Mutating an antibody Fv against a Streptomyces DUF1918 domain-containing protein

The antibody in this walk-through covers a patch of strands and loops on a DUF1918 domain-containing protein from Streptomyces. The patch is mixed: several acidic side chains lie around a few greasy and aromatic ones, with an arginine among them. No laboratory measurements stand behind what follows; structures and binding effects alike are computational predictions.

Target sequence: MSIEIGTRVRFTRGHSRAGQVGIVDDVDAFDDNSPYRVVDDEGEFLGWTGDVEPVTSASSDQHREALVTRAKELLAGTPHTVADIIAMANFLAGGDA

Starting antibody, heavy and light variable domains: VH: EVQLQQPGPVLVKPGASVRMSCKASGYTFTDHFMNWVKQSHGKSLEWIGIIDPEDGHHKYNQKFKGKATLTVDTSSSTAYMELNSLTSEDSAVYYCTRMDTGLKGSSSFDYWGQGTSVTVSS VL: DVVLTQTPLSLPVNIGDQASISCKSTKSLVSLFRKNYLDWYLQKPGQSPQLLIYLASNRYSGVPDRFSGSGSGTDFTLKISRVEAEDLGVYYCFQDLRGYTFGSGTKLEIK

Predicted complex (target, then binder):
């Protein structure tokens, strides 16, 4: 399966940039080893590689679902609204001091 | 100051291999991609390939796959290119050139070696 | 494969003339970040190429302001407002978005 131009990707294990996120800016479908041109969020060249995988919304959705679940647990046993759950989830996501 | 030092002219026989060096100084070798460029008969320029000195990741121009091999030796800050199975079509000047990662959104060649002239003759 | 076609192939000038060199690409060189990945290089007689312009219009450090680049997409122009003797040589455009391709070259020479 080829990754298309515009896809957010993460460098995989074995690459010097492993774990770093970038964007596929060009694809050379005829290069088996290094088909993807990857840039950062400012368009700076990160390299040509095949050692990337798509960053899917599933991991981001799972994180958001976990925060909502945690917020519901913390509010359980008290009167609350949906707005209270959302406010608690947002607090858990970025409320650390 | 940034310098890329390449060896002087070489004469080689058809069918042989040649390995040429590009010794970098004046900057952190692993911070910049290294590229190789062929110039036939003082005319057009052709990109051969790119190598990341940090981990050895590379990409070749399809025309040069199987012909050129790019490697690095980080302990000596030296990039290498080997050309195999030489023919007269391989007679050219070969440059190494550094890619500038400091130009926002750019992958320009900001410093060049002086070139190694390769002559393939019987 | 991207092909870069330069016109003219030879450009005879007098010192002090304005010069204009065209580079046309078979594919757009505009990135997702709306940058044009087109460089200009000068190779003076007996020397290695040297960077003049990057991202279509930005002068590299130390390049005189008589050099200017313009254009977008597939059509690019390098202009020299007043040619000096040190400007003589062969000019190449170069793209690094869709692989890596040099233009055919334009020789700037004395009339």
């Amino acid at each position: 399966m080829s990754i298309e131009i515009g896809t957010r990707v993460r460098f995989t294990r074995g690459h010097s940039r492993a774990g770093q996120v970038g964007i596929v800016d060009d694809v050379d479908a005829f290069d088996d080893n290094s088909p993807y041109r990857v840039v950062d969020d400012e368009g700076e060249f990160l390299g040509w590689t095949g050692d990337v995988e798509p960053v899917t919304s599933a991991s981001s959705d799972q994180h958001r679902e976990a925060l909502v679940t945690r917020a519901k647990e913390l509010l359980a046993g008290t009167p609350h609204t949906v707005a209270d759950i959302i406010a608690m989830a947002n607090f858990l996501a970025g409320g650390d001091a | 100051e940034v310098q890329l030092q390449q060896p002087g002219p070489v004469l080689v026989k058809p069918g042989a291999s040649v390995r040429m060096s590009c010794k970098a100084s004046g900057y952190t070798f692993t911070d910049h991609f290294m590229n190789w460029v062929k110039q036939s008969h003082g005319k057009s320029l052709e990109w051969i390939g790119i190598i990341d000195p940090e981990d050895g990741h590379h990409k070749y121009n399809q025309k040069f796959k199987g012909k050129a091999t790019l490697t690095v030796d980080t302990s000596s800050s030296t990039a290498y290119m080997e050309l195999n199975s030489l023919t007269s079509e391989d007679s050219a000047v070969y440059y190494c050139t550094r890619m500038d990662t400091g130009l926002k959104g750019s992958s320009s060649f900001d410093y060049w070696g002086q070139g190694t002239s390769v002559t393939v003759s019987s | 494969d991207v092909v870069l076609t330069q016109t003219p192939l030879s450009l005879p000038v007098n010192i002090g003339d304005q010069a204009s060199i065209s580079c046309k690409s078979t594919k757009s060189l505009v990135s997702l970040f709306r940058k044009n990945y087109l460089d200009w290089y000068l190779q003076k007689p007996g020397q290695s190429p040297q960077l003049l312009i990057y991202l279509a219009s930005n002068r590299y450090s130390g390049v005189p302001d008589r050099f200017s680049g313009s254009g977008s997409g597939t059509d690019f122009t390098l202009k020299i407002s007043r040619v000096e003797a040190e400007d003589l040589g062969v000019y190449y455009c170069f793209q690094d978005l869709r692989g890596y391709t040099f233009g055919s070259g334009t020789k700037l020479e004395i009339k």

Residues are numbered sequentially along each chain, not by an antibody numbering scheme. On the target, F45, L46 and G47 form a mostly greasy area under the heavy chain, where heavy F33, I50, M99 and S107 rest on F45. To one side, heavy K59 forms salt bridges with the target acids D28 and D31 and lies against W48, while heavy D55 hydrogen-bonds to S16. The light chain covers the neighboring strands: L32 sits on I5 and D25, F33 on V39 to G43, R98 pairs with D26, and Y100 meets W48. Each step below tests a mutation, or several together, against the parent sequence, meaning the best design so far.

The first step is light L32F, in CDR-L1. In the parent sequence, L32 packs against target I5 and D25. The mutation is computed to be unfavorable, so the parent sequence stays as it is. The new F32 rests on G6 instead and loses both earlier neighbors, perhaps because the larger aromatic ring does not fit where leucine did.

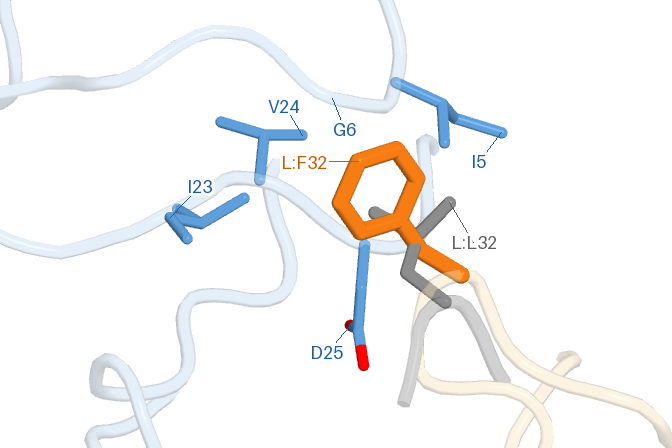
Light L32F beside target I5, G6, I23, V24 and D25, with the old side chain in gray, the new one in orange and the target in blue. These views use one predicted model apiece and draw its polar contacts as dashes; the text counts only contacts that most of the models share.

The next step joins heavy F33R, light L32R and light L97I. Heavy F33 covers target F45, L46 and G47; light L32 sits on I5 and D25; light L97 only grazes D25, D26 and R37. Together they are computed to be strongly unfavorable, and none is kept. Heavy R33 still reaches F45 and its side chain hydrogen-bonds to the backbone of L46, but it brings a positive charge close to target R17, a likely source of repulsion. Light R32 makes only loose contact, light I97 packs on R37, and heavy I50 loses F45. The three effects cannot be separated here.

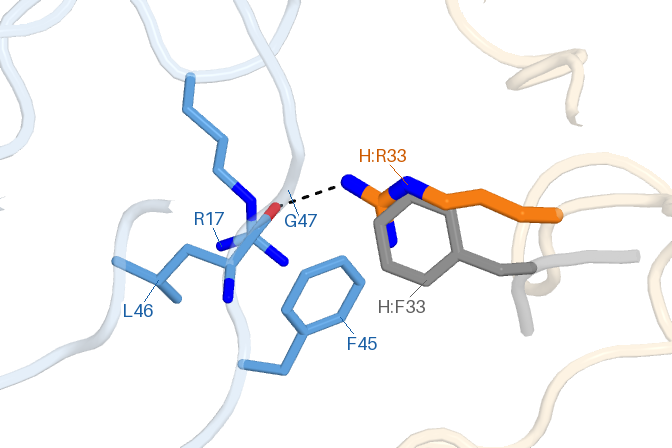
Heavy F33R beside target R17, F45, L46 and G47.

Light D96S comes next, in CDR-L3. The backbone of D96 hydrogen-bonds to target R37. This mutation is computed to be favorable, and S96 enters the parent sequence. S96 itself touches R37 only lightly. Elsewhere, the heavy K59 side chain gains a hydrogen bond to the backbone of S34 and light L97 now packs on R37, while heavy S107 leaves F45 and light Y37 loses its bond to the backbone of G43. With gains and losses this mixed, the contacts do not clearly explain the improvement.

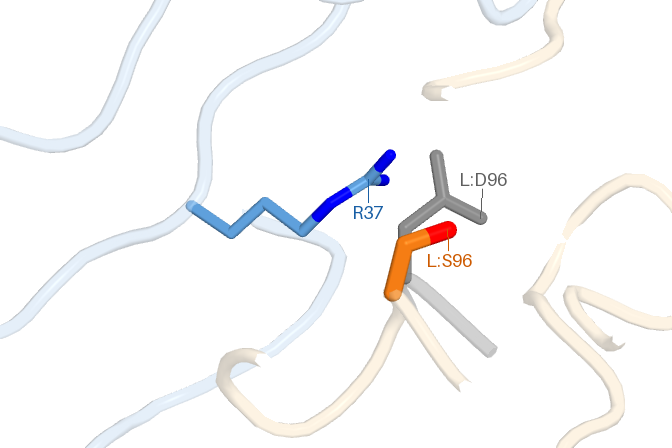
Light D96S beside target R37.

Attention moves to CDR-H2 with heavy K59W. K59 bridges target D28 and D31, hydrogen-bonds to the backbone of S34, and packs on S34 and W48. Replacing it with tryptophan is computed to be strongly unfavorable, so K59 stays. The model gives no trustworthy placement for the variant, so its new contacts cannot be read. A plausible reason is that tryptophan has no positive charge to offer the two acids.

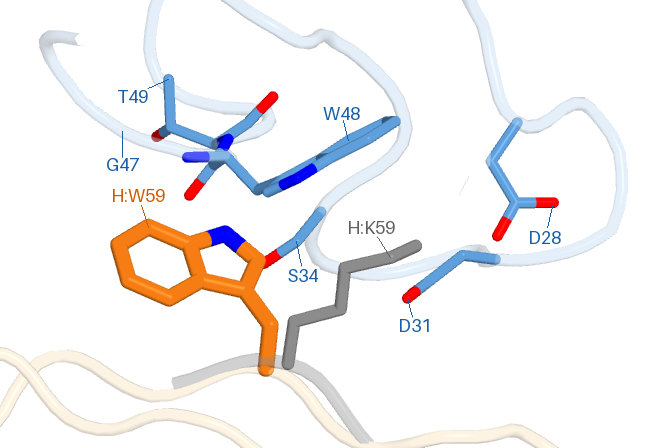
Heavy K59W, laid onto the earlier design's pose, beside target D28, D31, S34, G47, W48 and T49.

The same position is tested with heavy K59L, which swaps the lysine and its salt bridges to D28 and D31 for a smaller, greasy side chain. Again the change is computed to be strongly unfavorable, and the parent sequence is unchanged. This variant, too, lacks a reliable predicted pose. Leucine shares tryptophan's lack of charge but not its bulk, which makes the missing charge the likelier common cause.

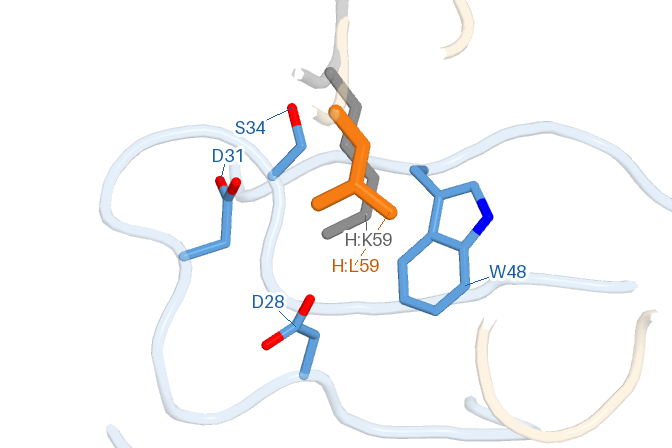
Heavy K59L beside target D28, D31, S34 and W48.

Heavy F33I returns to CDR-H1, where F33 lies across target F45, L46 and G47. Its predicted effect is strongly unfavorable, and phenylalanine is retained. I33 merely brushes F45, heavy I50 loses its own contact with F45, and heavy K59 loses its hydrogen bond to the backbone of S34. Isoleucine is greasy too, but it is smaller and has no aromatic ring, so it probably covers this area less well.

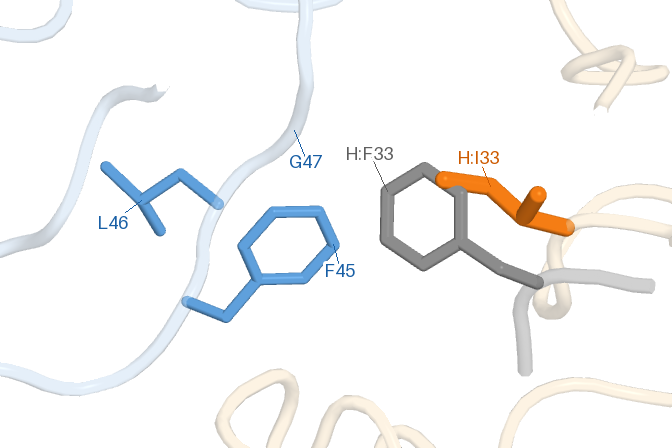
Heavy F33I beside target F45, L46 and G47.

Three mutations arrive together in the following step: heavy K59Q, heavy G105A and light S31I. K59 holds D28 and D31 as before, the backbone of G105 hydrogen-bonds to target E44, and light S31 just reaches D25. The set is computed to be strongly unfavorable and is dropped. No dependable pose emerges, so the contacts say nothing about the cause. The loss of lysine's charge is a reasonable suspect, but this step alone cannot separate it from the other two changes.

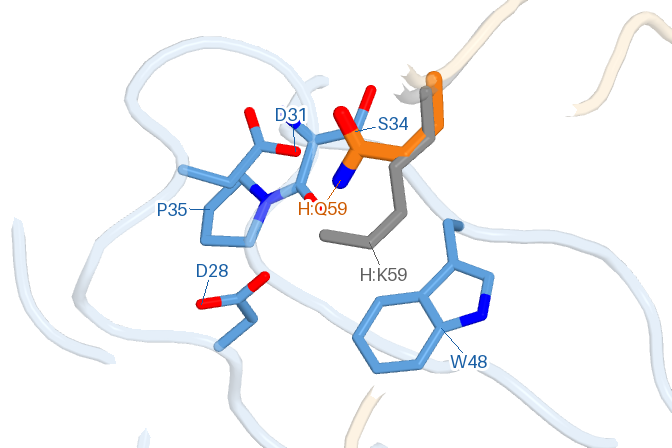
Heavy K59Q, laid onto the earlier design's pose, beside target D28, D31, S34, P35 and W48.

Light L97T replaces a greasy CDR-L3 residue that packs on target R37 with a smaller, polar one. The result is computed to be neither favorable nor unfavorable, and L97 remains in the parent sequence. The backbones of T97 and S96 now hydrogen-bond to R37, that of G99 bonds to D26, and light R98 packs on I5. In exchange, the side chains of heavy D55 and K59 lose bonds to the backbones of S16 and S34, and heavy S107 loses its bond to R37. The gains and losses may roughly cancel.

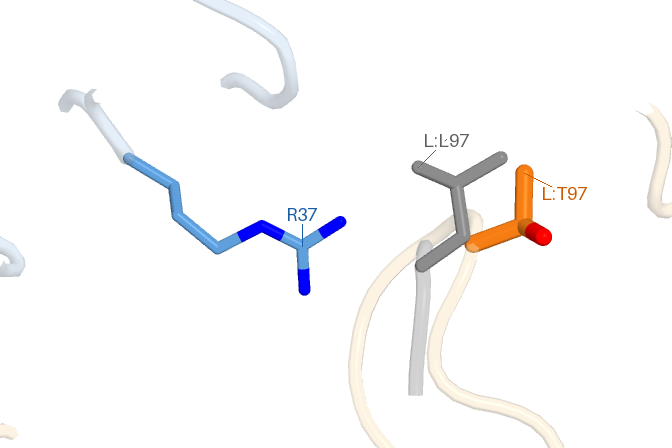
Light L97T, with the old binder laid onto the new pose, beside target R37.

One residue along is light R98H. R98 packs on target D26 and forms a salt bridge with it. The exchange for histidine is computed to be favorable, and H98 joins S96 in the parent sequence. H98 still packs on D26 and hydrogen-bonds to it. That shows how a smaller polar ring can keep hold of the acid, though not why it should do better than arginine; the contacts leave that open.

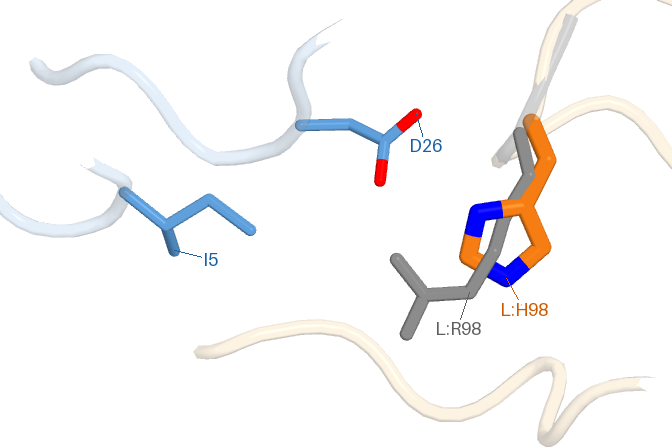
Light R98H beside target I5 and D26.

Heavy K104D reverses a charge in CDR-H3, where K104 forms a salt bridge with target E42. Despite the reversal, the mutation is computed to be about neutral, and K104 is kept. D104 has only slight contact with E44. The salt bridge to E42 therefore probably contributes little in this model.

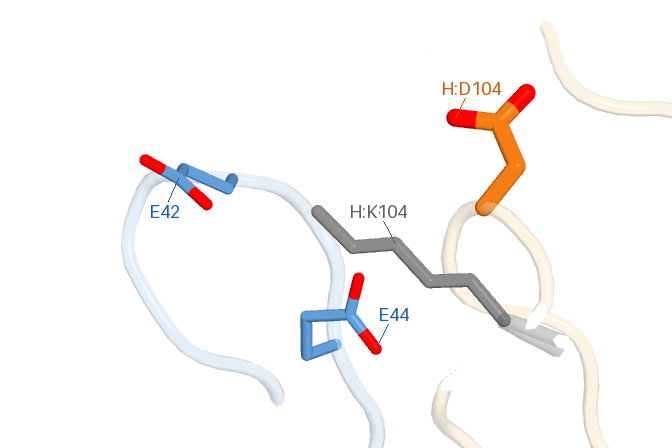
Heavy K104D beside target E42 and E44.

With histidine now in the parent sequence, light H98I tests a greasy side chain at the same place. H98 packs on D26 and hydrogen-bonds to it. Isoleucine is computed to be strongly unfavorable here, and H98 stays. I98 hardly meets D26; heavy K59 loses both its hydrogen bond to the backbone of S34 and its packing on S34, and light Y37 no longer packs on R37. The isoleucine side chain cannot hydrogen-bond to the acid, which likely accounts for part of the loss.

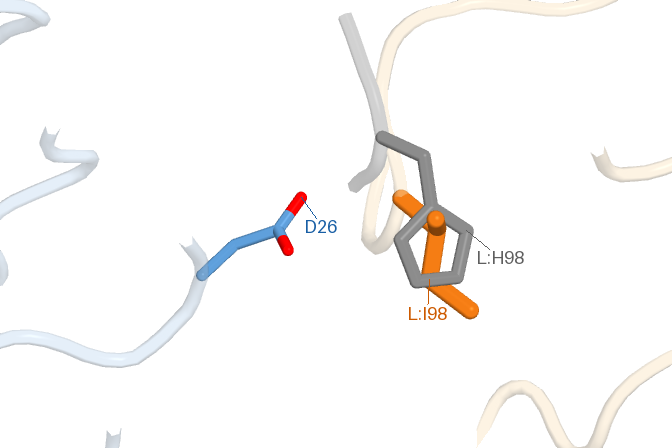
Light H98I beside target D26.

Light V30L enlarges a greasy CDR-L1 residue that has no lasting contact with the target. It is computed to make almost no difference, and V30 is kept. L30 does not reach the target either, which fits the flat result.

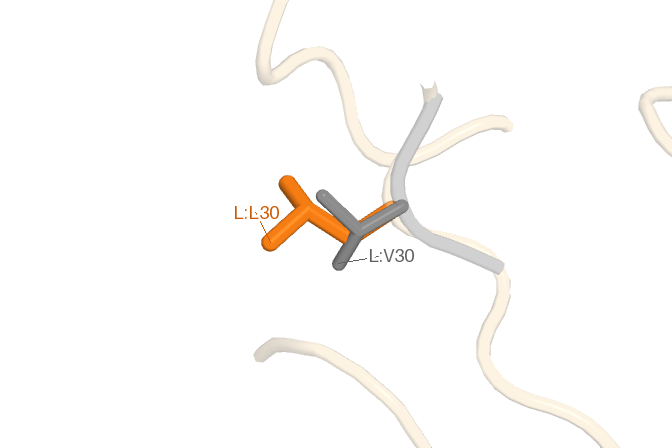
Light V30L, with no target residue close enough to be drawn.

Heavy D100E lengthens an acidic side chain in CDR-H3 that also stays clear of the target. The predicted effect is again close to neutral, and the parent sequence does not change. E100 makes no steady contact of its own, although its neighbor, heavy T101, now packs on F45. Since the charge is the same and the position lies off the target, a small effect is unsurprising.

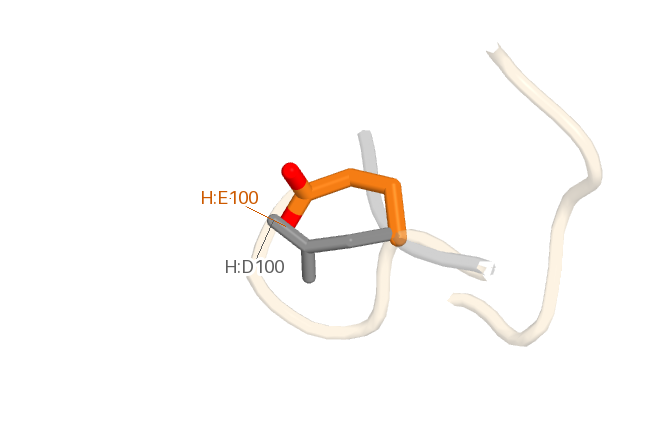
Heavy D100E, with no target residue close enough to be drawn.

Another triple follows: heavy M99L, heavy G105I and light L32I. M99 packs on target F45, the backbone of G105 hydrogen-bonds to E44, and light L32 sits on I5 and D25. As a group they are computed to be neither favorable nor unfavorable, and the parent sequence is left alone. L99 keeps F45, I105 gives up the bond to E44 but packs on G43, and I32 keeps D25 but not I5. Each swap leaves a greasy side chain in contact, which may be why little changes overall, although opposing effects could be hidden in the sum.

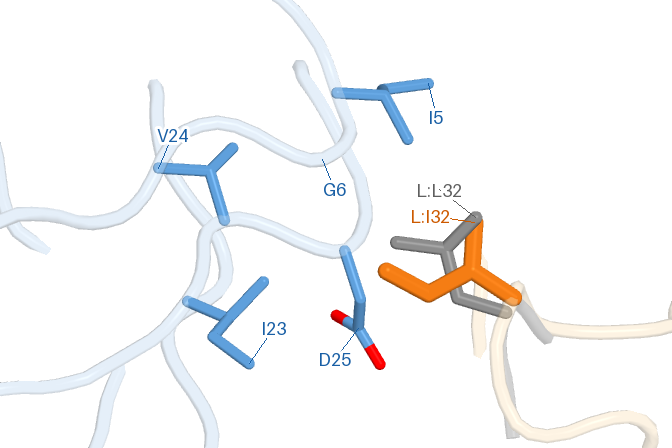
Light L32I beside target I5, G6, I23, V24 and D25.

Heavy K59Q now appears alone. K59 still bridges D28 and D31, bonds to the backbone of S34, and packs on S34 and W48. The single mutation is computed to be strongly unfavorable, so lysine remains. As in the earlier triple, no pose can be relied on. Glutamine is polar and fairly long but uncharged, so polarity without a positive charge does not seem to be enough beside these acids.

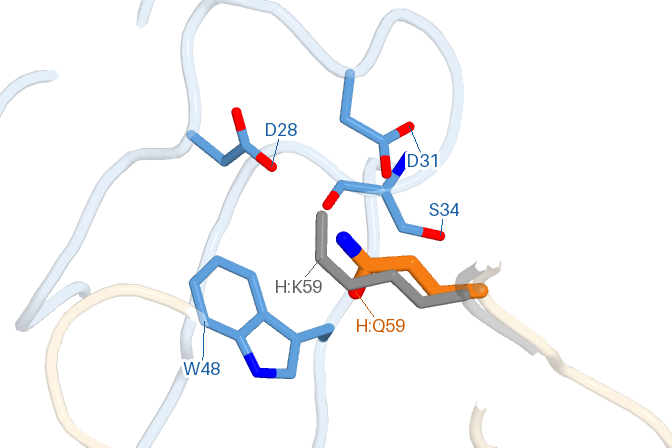
Heavy K59Q, laid onto the earlier design's pose, beside target D28, D31, S34 and W48.

Heavy E54D, heavy D55Y and light Y100R are tried as a set. E54 packs on target S16; the D55 side chain packs there too and hydrogen-bonds to both the side chain and the backbone of S16; light Y100 packs on W48 and hydrogen-bonds to it. The combination is computed to be strongly unfavorable, and all three original residues stay. The modelled complex is too uncertain to show new contacts. Losing the acid at 55 or the aromatic ring at light 100 could each matter, but nothing here tells them apart.

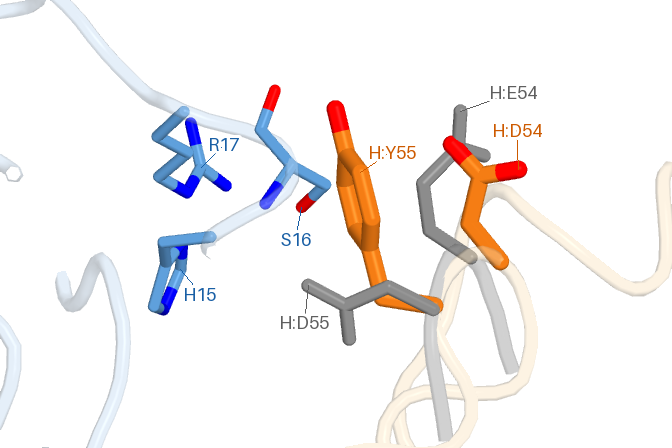
Heavy E54D and D55Y, laid onto the earlier design's pose, beside target H15, S16 and R17.

Heavy F33D places an acid where F33 covers F45, L46 and G47. It is computed to be unfavorable, and the phenylalanine stays. D33 makes only marginal contact with F45. A small, charged side chain is probably a poor partner for this greasy area.

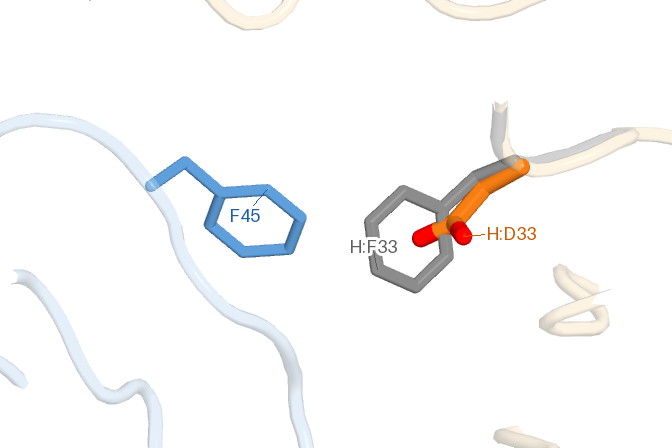
Heavy F33D, with the old binder laid onto the new pose, beside target F45.

The next combination is heavy H57E, light L32I and light F33L. Heavy H57 packs on target H15 and T49 and hydrogen-bonds to T49; light L32 sits on I5 and D25; light F33 covers V39, D41, E42 and G43. Together they are computed to be favorable, and all three enter the parent sequence. E57 hydrogen-bonds to H15 and T49 and packs on T49, though its negative charge lies close to D51. I32 keeps I5 and D25, L33 touches its surroundings only lightly, and heavy D55 loses its bond to the backbone of S16. The added bond to H15 may help, but the credit belongs to the set, not to any one member.

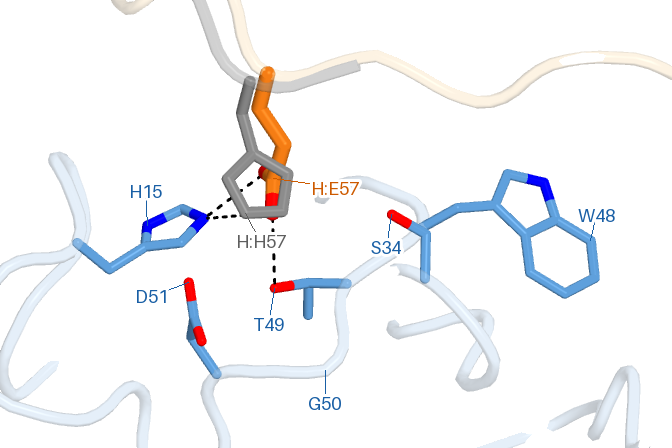
Heavy H57E beside target H15, S34, W48, T49, G50 and D51.

That parent sequence is the overall best, computed to be strongly favorable relative to the start. It carries heavy H57E with light L32I, F33L, D96S and R98H.

Best design, heavy and light variable domains: VH: EVQLQQPGPVLVKPGASVRMSCKASGYTFTDHFMNWVKQSHGKSLEWIGIIDPEDGEHKYNQKFKGKATLTVDTSSSTAYMELNSLTSEDSAVYYCTRMDTGLKGSSSFDYWGQGTSVTVSS VL: DVVLTQTPLSLPVNIGDQASISCKSTKSLVSILRKNYLDWYLQKPGQSPQLLIYLASNRYSGVPDRFSGSGSGTDFTLKISRVEAEDLGVYYCFQSLHGYTFGSGTKLEIK

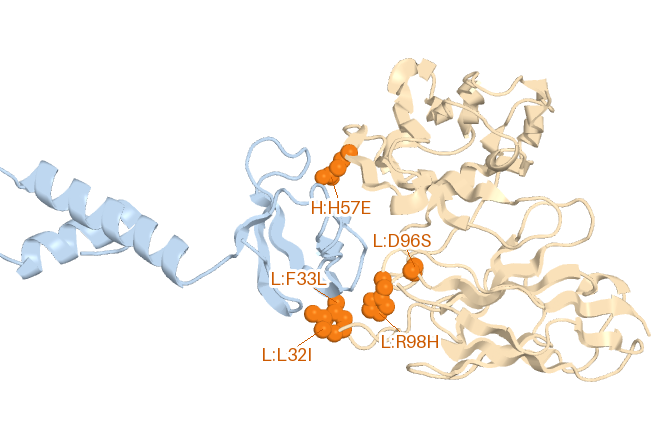
The whole final complex, with the target in pale blue, the binder in pale orange and the side chains that differ from the start as orange spheres.

Taken together, the predictions favor a binder that matches this patch area by area. Beside D28 and D31, they favor lysine at heavy 59: tryptophan, leucine and glutamine are all strongly unfavorable, so uncharged side chains are best avoided there. Arginine was not tried. Over F45, L46 and G47, they favor phenylalanine at heavy 33; isoleucine and aspartate each do worse alone, as does arginine within a set. Other aromatic residues remain untested.

Facing D26, light 98 favors a side chain that can hydrogen-bond to the acid. Histidine is preferred to arginine, and isoleucine should be avoided. Next to R37, serine is preferred to aspartate at light 96, while light 97 accepts either leucine or threonine. At light 32, near I5 and D25, phenylalanine is unfavorable; isoleucine appears only in combinations, one neutral and one favorable, so it looks tolerable rather than proven. Glutamate at heavy 57 and leucine at light 33 carry the same caution, having been tested only together.

Heavy D55 at S16 and light Y100 at W48 are sensibly kept, since the one set that changed both was strongly unfavorable, though neither was tested alone. Heavy 104, heavy 100 and light 30 offer more freedom, as the single changes tried there made little difference. The broader lesson is that a contact list is only a partial guide: losing a salt bridge is costly at heavy 59, nearly neutral at heavy 104, and accompanies an improvement at light 98.